Researcher: The target is bacterial chloramphenicol acetyltransferase: MIPGVTVGDGAIIGARSVVAKDVPPYTVVAGNPARPVKKRFDDNITKTLLEICWWDWPLEKIESNIEAIMGADIKALKQTHDEDDGGTTAHRSSC

The starting design is a 92-residue minibinder: SRFIYVLDVRVPPEKAERIEAILEIFANYARRKFRDKGSEVGVESEGDRIRYRQTDNRRDDKEILEFMVTLLSLMQDPLGGSGSVTAYIVEQ

How does it sit?

Modeller: Every structure and outcome here is predicted, not measured. The binder's first helix lays Ile22, Ile25, Phe26 and Tyr29 on a hydrophobic target patch that includes Trp54, Ile62, Ile66 and Met70. Its second helix runs past target Val37 and Phe41 to Trp55.

Researcher: The first round makes F26Y, Y29A, Q76K and Y88V. Upgrade or downgrade?

Modeller: A predicted downgrade. Binder position 26 loses target Ile69, and position 29 loses target Glu67. New salt bridges, including binder Lys76 to target Asp9, apparently don't compensate.

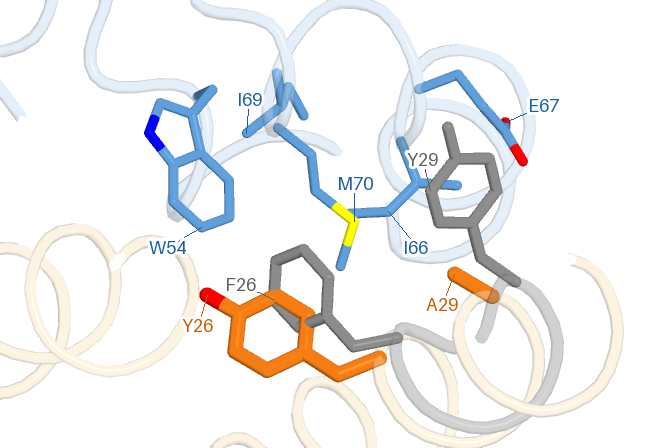
F26Y and Y29A near target Trp54, Glu67 and Ile69, with old side chains gray, new ones orange and target residues blue. Here and below, any dashes link polar atoms that lie close in one sampled model; the discussion ignores those that don't recur across predictions.

Researcher: What do F26W, F67G, T70E and Y88M do to affinity?

Modeller: They lower it in the model. Binder Glu70 pairs with target Arg40, but Trp26 keeps only Met70 of its target partners, and Gly67 hardly reaches that methionine. Lost hydrophobic packing may outweigh the charge pair.

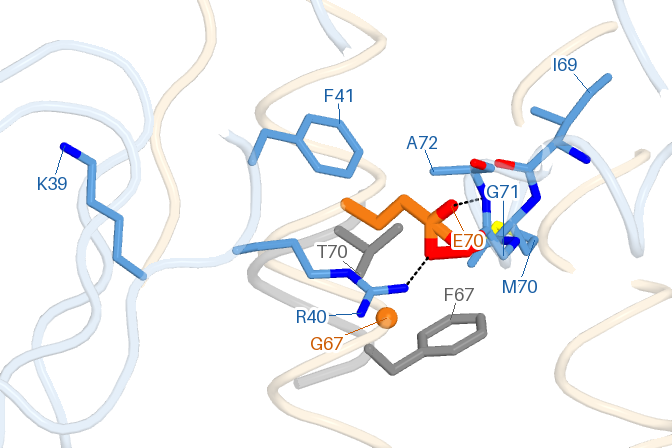
T70E and F67G near target Arg40, Phe41 and Met70.

Researcher: Give me a call on I25L, T70A, L72F and S73Q.

Modeller: Indifferent; predicted binding is flat, so the parent sequence stays. Binder Gln73 adds hydrogen bonds to the backbone of target Arg40 and Phe41, while Leu25 loses target Ile66 and Ala70 loses target Met70. These may cancel.

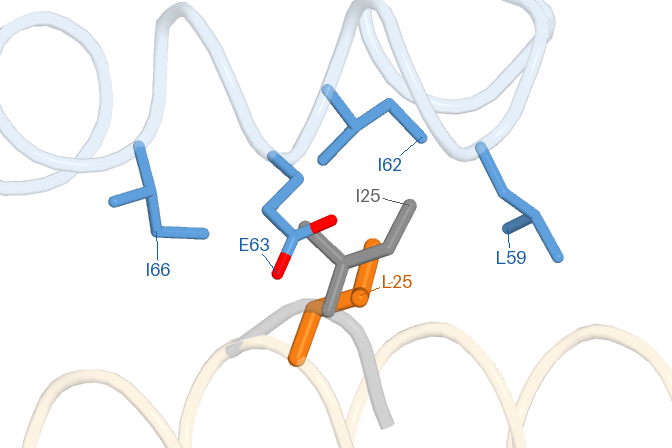
I25L beside target Leu59, Ile62, Glu63 and Ile66.

Researcher: With L65V, E66D and P78A, is the binder less sticky?

Modeller: No, about equally sticky by prediction, and nothing is adopted. Binder position 65 gives up target Val37, and Ala78 keeps target Trp55 but not Trp54. Those contacts seem dispensable.

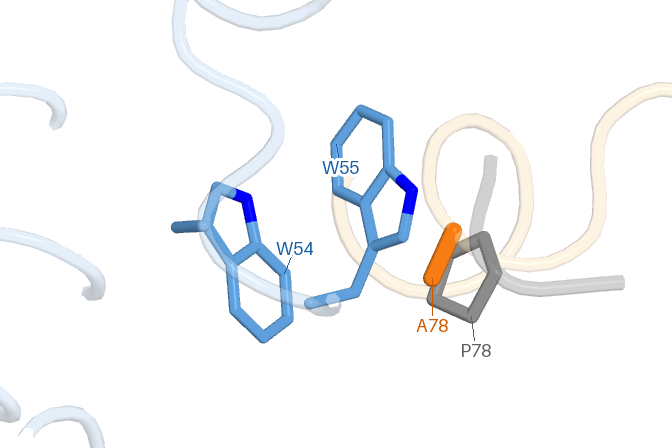
P78A beside target Trp54 and Trp55.

Researcher: Are L65V, V69E and S73Q an upgrade?

Modeller: Yes, a predicted upgrade, and this becomes the parent sequence. Binder Val69 rested on target Val28; Glu69 instead forms a salt bridge with target Arg40 and a hydrogen bond to the Lys38 backbone. Binder Gln73 again bonds to that loop's backbone, while Val65 has no lasting contact. Polar partners plausibly suit this basic loop, though no substitution is isolated.

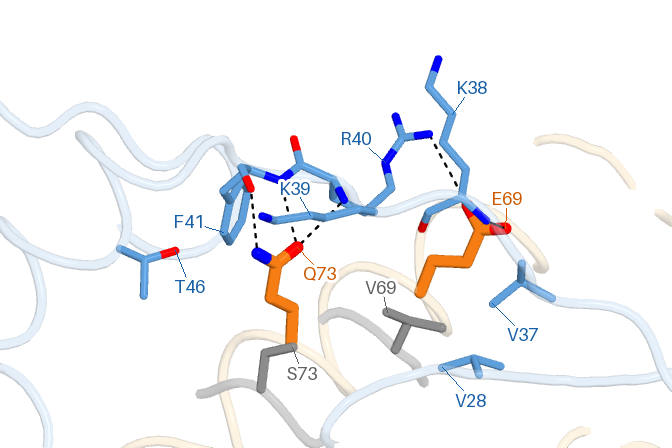
V69E and S73Q along target Val37 to Phe41.

Researcher: How do A21L, F67R and L74I affect affinity?

Modeller: Computed affinity falls sharply. Binder positions 67 and 74 both lose their hold on target Met70, and 74 also loses target Ile69. Isoleucine branches nearer the backbone than leucine, perhaps limiting its reach.

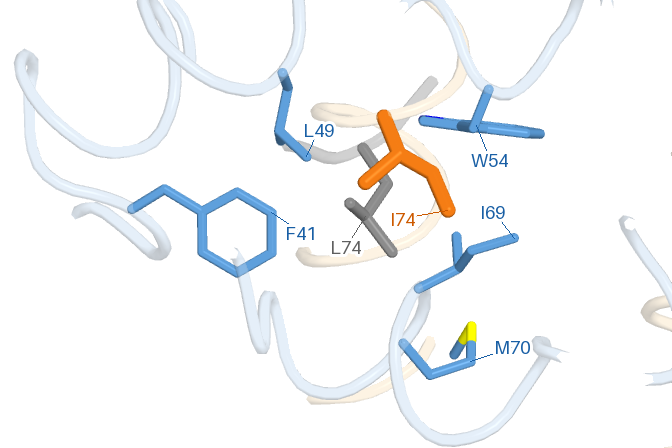
L74I among target Phe41, Trp54, Ile69 and Met70.

Researcher: Keep or cut A21G, L72H, D77L and P78A?

Modeller: Keep; predicted binding improves, giving a new parent sequence. Binder Asp77 lay against target Leu50 and Trp55, and Leu77 adds Phe41, Thr46 and Leu49. Replacing a charge with leucine in this greasy pocket is a likely contributor. Meanwhile, binder His72 moves to target Val37, and Gly21 and Ala78 shed some packing.

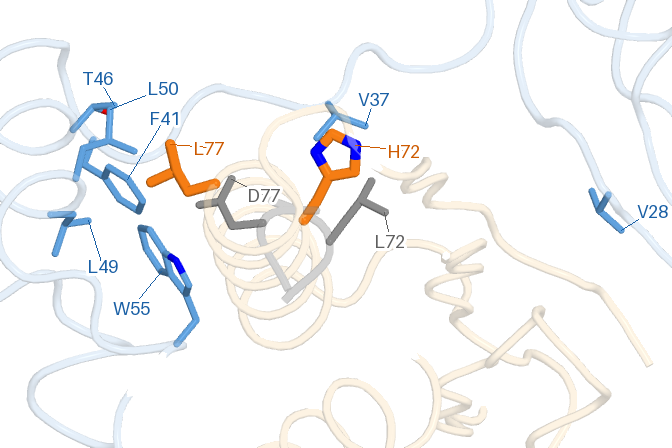
D77L and L72H near target Val37, Phe41, Leu49 and Leu50.

Researcher: Do G21K, I22D and H72R make it less sticky?

Modeller: Yes, in the model, and the pose shifts. Binder Asp22 loses the target's Trp54 and Trp55, which isoleucine covered, and binder Arg72 sits near the like-charged target Arg40. Either could hurt.

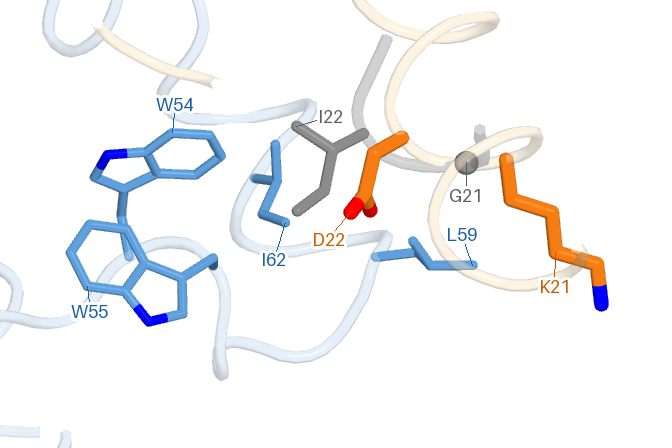
I22D and G21K near target Trp54, Trp55, Leu59 and Ile62.

Researcher: Upgrade or downgrade for E69A, L74V, L77K and I89M?

Modeller: A large predicted downgrade, with the binder repositioned. Its Ala69 cannot bridge to target Arg40, its Val74 retains only target Trp54, and its Lys77 loses much of the hydrophobic pocket. Several anchors seem to weaken together.

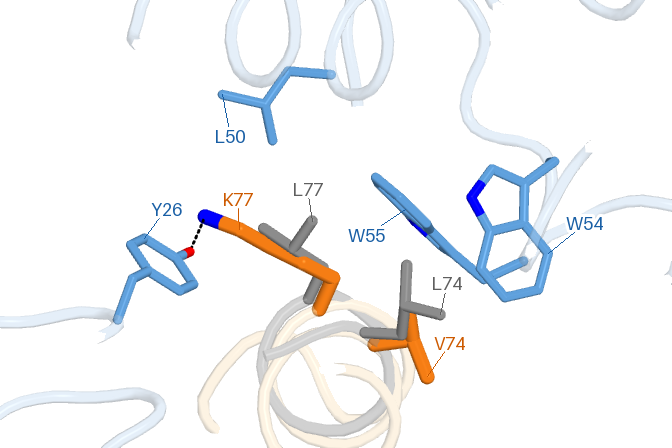
L77K and L74V near target Tyr26, Leu50, Trp54 and Trp55, with the old binder laid onto the new pose.

Researcher: What happens to affinity with E69M, L74E, A78G and Y88K?

Modeller: It is predicted to drop. Binder Met69 loses glutamate's polar bonds to the target loop. Binder Glu74 hydrogen-bonds to target Trp54 but loses Met70, and burying a charge there is probably costly.

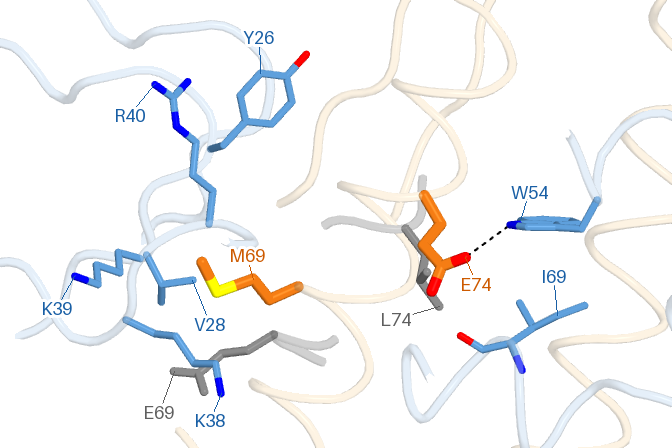
E69M and L74E near target Lys38, Arg40, Trp54 and Ile69.

Researcher: Your call on R49I, E69D, H72P and I89L?

Modeller: Cut; modelled binding worsens and the pose moves. Binder Asp69 keeps the charge yet loses target Lys38 and Arg40, suggesting that length matters. Proline at 72 may also distort the binder's helix.

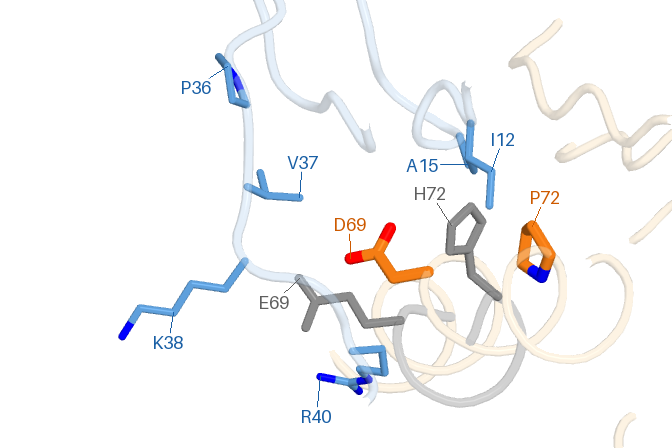
E69D and H72P near target Ile12, Val37, Lys38 and Arg40.

Researcher: Is it less sticky with F26D, Y29F, D60K and L74A?

Modeller: Yes, predicted to be less sticky, in an altered pose. Binder Phe29 preserves tyrosine's contacts, but Asp26 only grazes the target patch, and Ala74 loses target Ile69 and Met70. The hydrophobic center is probably underfilled.

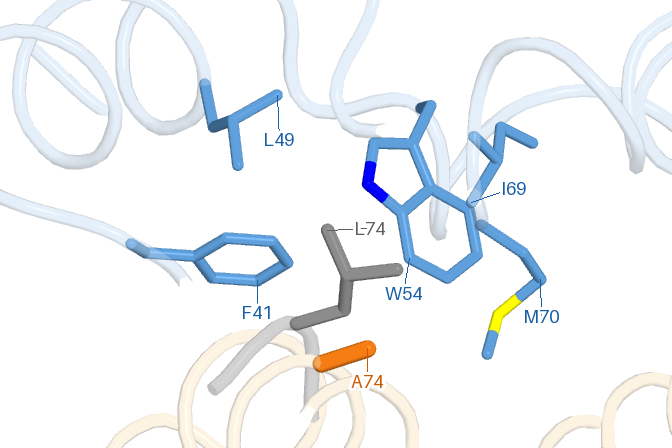
L74A near target Phe41, Trp54, Ile69 and Met70.

Researcher: Would L77Q, A87L and I89V be an upgrade?

Modeller: No, a predicted downgrade. Of the binder leucine's target partners, Gln77 retains only Trp55, consistent with a pocket that prefers a nonpolar side chain. A backbone hydrogen bond from binder Val89 to target Ala15 doesn't rescue it.

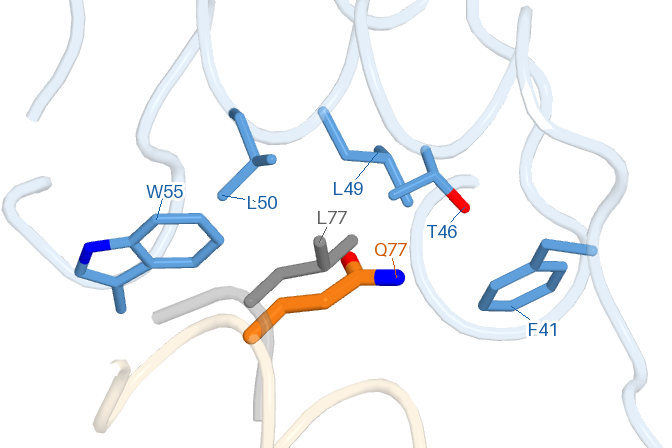
L77Q near target Phe41, Thr46, Leu49, Leu50 and Trp55.

Researcher: What do R18H, G21Q and E66A do to affinity?

Modeller: Nothing meaningful in the prediction, so the parent sequence stands. Binder His18 keeps the hydrogen bond to the backbone of target Trp55 but not Trp57, and Gln21 rests on target Leu59. Binder position 66 loses its salt bridge to target Arg40, which therefore looks optional.

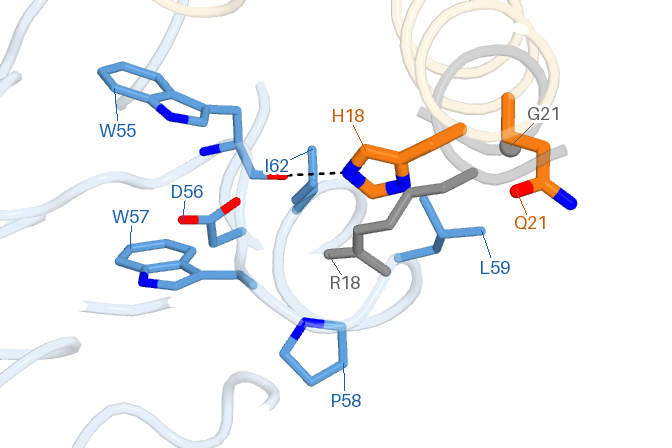
R18H and G21Q near target Trp55, Trp57 and Leu59.

Researcher: Keep or cut I25F, Y29M and Q73F?

Modeller: Cut; predicted binding weakens as the pose shifts. Binder Phe25 keeps the same partners, but Met29 loses target Ile66. Binder Phe73 turns to target Thr46 and Leu49, forfeiting the hydrogen bonds that may have steadied the helix.

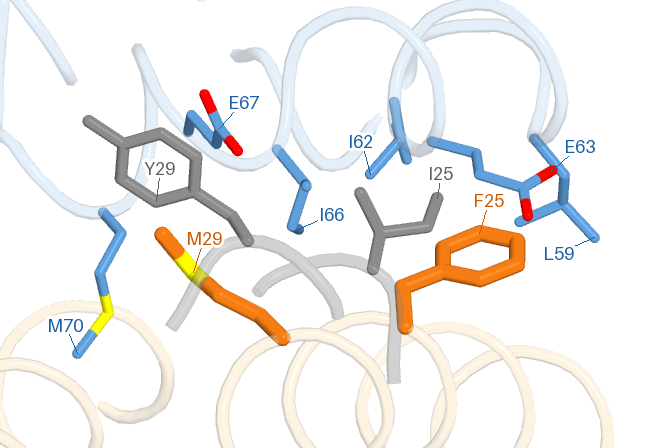
I25F and Y29M near target Leu59, Ile62, Ile66 and Met70.

Researcher: Do I22E, E69K and Q73L leave it less sticky?

Modeller: Much less sticky, by prediction, and differently seated. Binder Glu22 loses both target tryptophans. Binder Lys69 presents a positive charge to the target's basic loop, and Leu73 has no side-chain group to hydrogen-bond with it. The damage is probably shared.

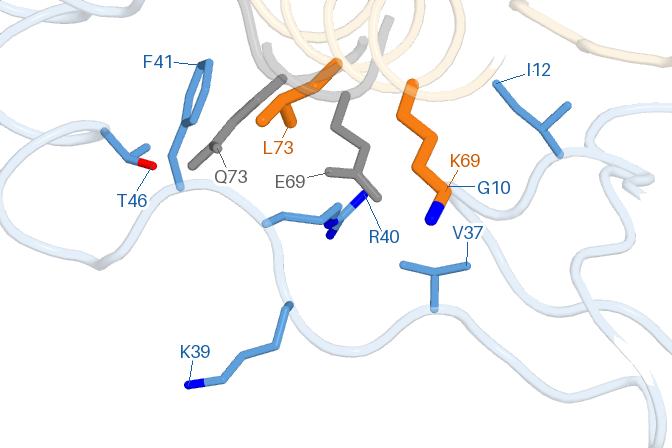
E69K and Q73L near target Val37, Lys39, Arg40 and Phe41.

Researcher: Upgrade or downgrade with Y29E, S39V, Q73S and I89P?

Modeller: A modelled downgrade, with a shifted pose. Binder Glu29 loses target Met70 and may be repelled by target Glu67. Binder Ser73 still touches the target loop but seems too short for glutamine's hydrogen bonds.

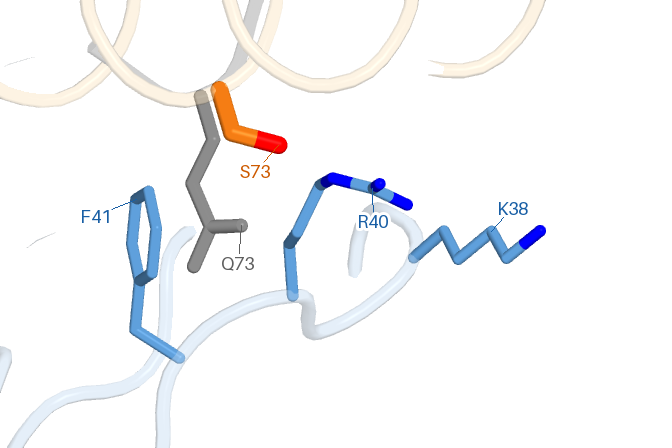
Q73S near target Lys38, Arg40 and Phe41, with the old binder laid onto the new pose.

Researcher: How does affinity respond to R18F, V65Q and L77S?

Modeller: Predicted affinity falls, and the pose changes. Binder Phe18 trades its hydrogen bonds for contact with target Trp55 and Leu59. Binder Ser77 touches only Trp55, so the vacated pocket may also contribute.

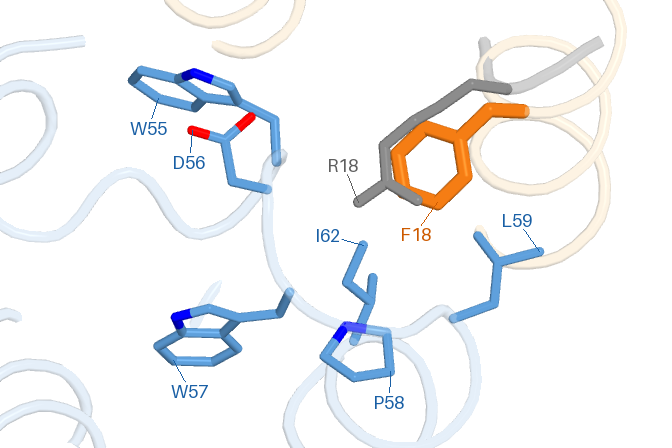
R18F near target Trp55, Trp57 and Leu59.

Researcher: And your call on R18Y, N28H and E91D?

Modeller: Indifferent; computed binding is flat, and the parent sequence remains. Binder Tyr18, whose hydroxyl phenylalanine lacks, preserves the hydrogen bonds to the backbone of target Trp55 and Trp57. The other two residues scarcely meet the target.

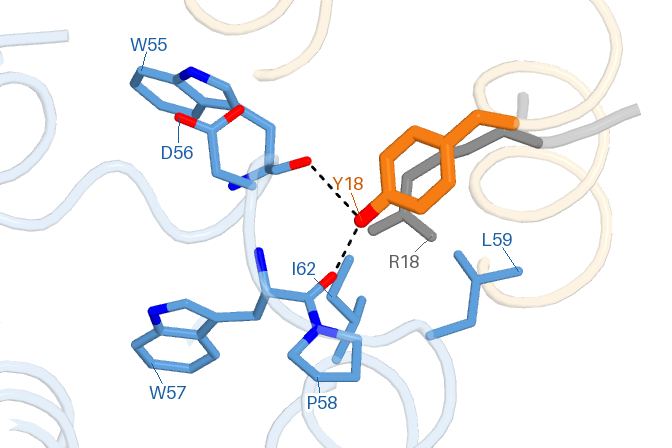
R18Y near target Trp55, Trp57 and Leu59.

Researcher: Which design comes out best overall?

Modeller: The one from round seven, carrying A21G, L65V, V69E, L72H, S73Q, D77L and P78A: SRFIYVLDVRVPPEKAERIEGILEIFANYARRKFRDKGSEVGVESEGDRIRYRQTDNRRDDKEIVEFMETLHQLMQLALGGSGSVTAYIVEQ

It has a confidently modelled interface and is predicted to bind better than the start.

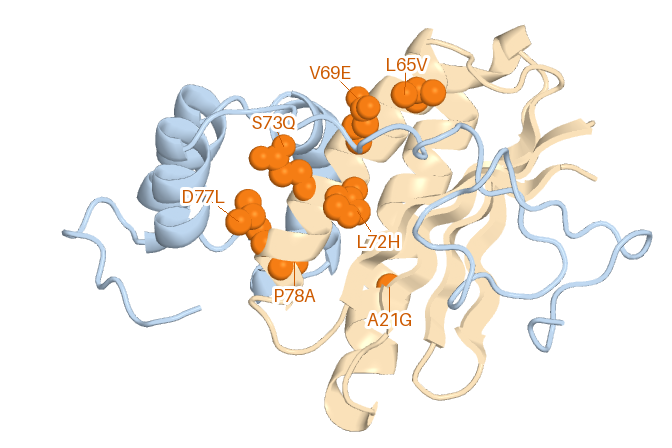
The final complex, with target pale blue, binder pale orange and side chains that differ from the start as orange spheres.

Researcher: So what does this target want from a binder?

Modeller: Substitutions always came in groups, so individual roles are inferred. The predictions favor a hydrophobic center of binder Ile22, Ile25, Phe26, Tyr29, Phe67 and Leu74, covering target Trp54, Ile62, Ile66, Ile69 and Met70. Beside it, they favor binder Leu77 in the pocket around target Phe41, Leu49 and Leu50.

At the target's loop from Lys38 to Phe41, they favor long polar side chains: glutamate at binder position 69 for the salt bridge, and glutamine at 73 for backbone hydrogen bonds. Binder position 18 seems to accept varied hydrogen-bond donors, while 21 and 66 look tolerant.

They disfavor charges in the hydrophobic center, smaller or differently branched residues at binder position 74, polar residues at 77, and positive charges facing target Arg40.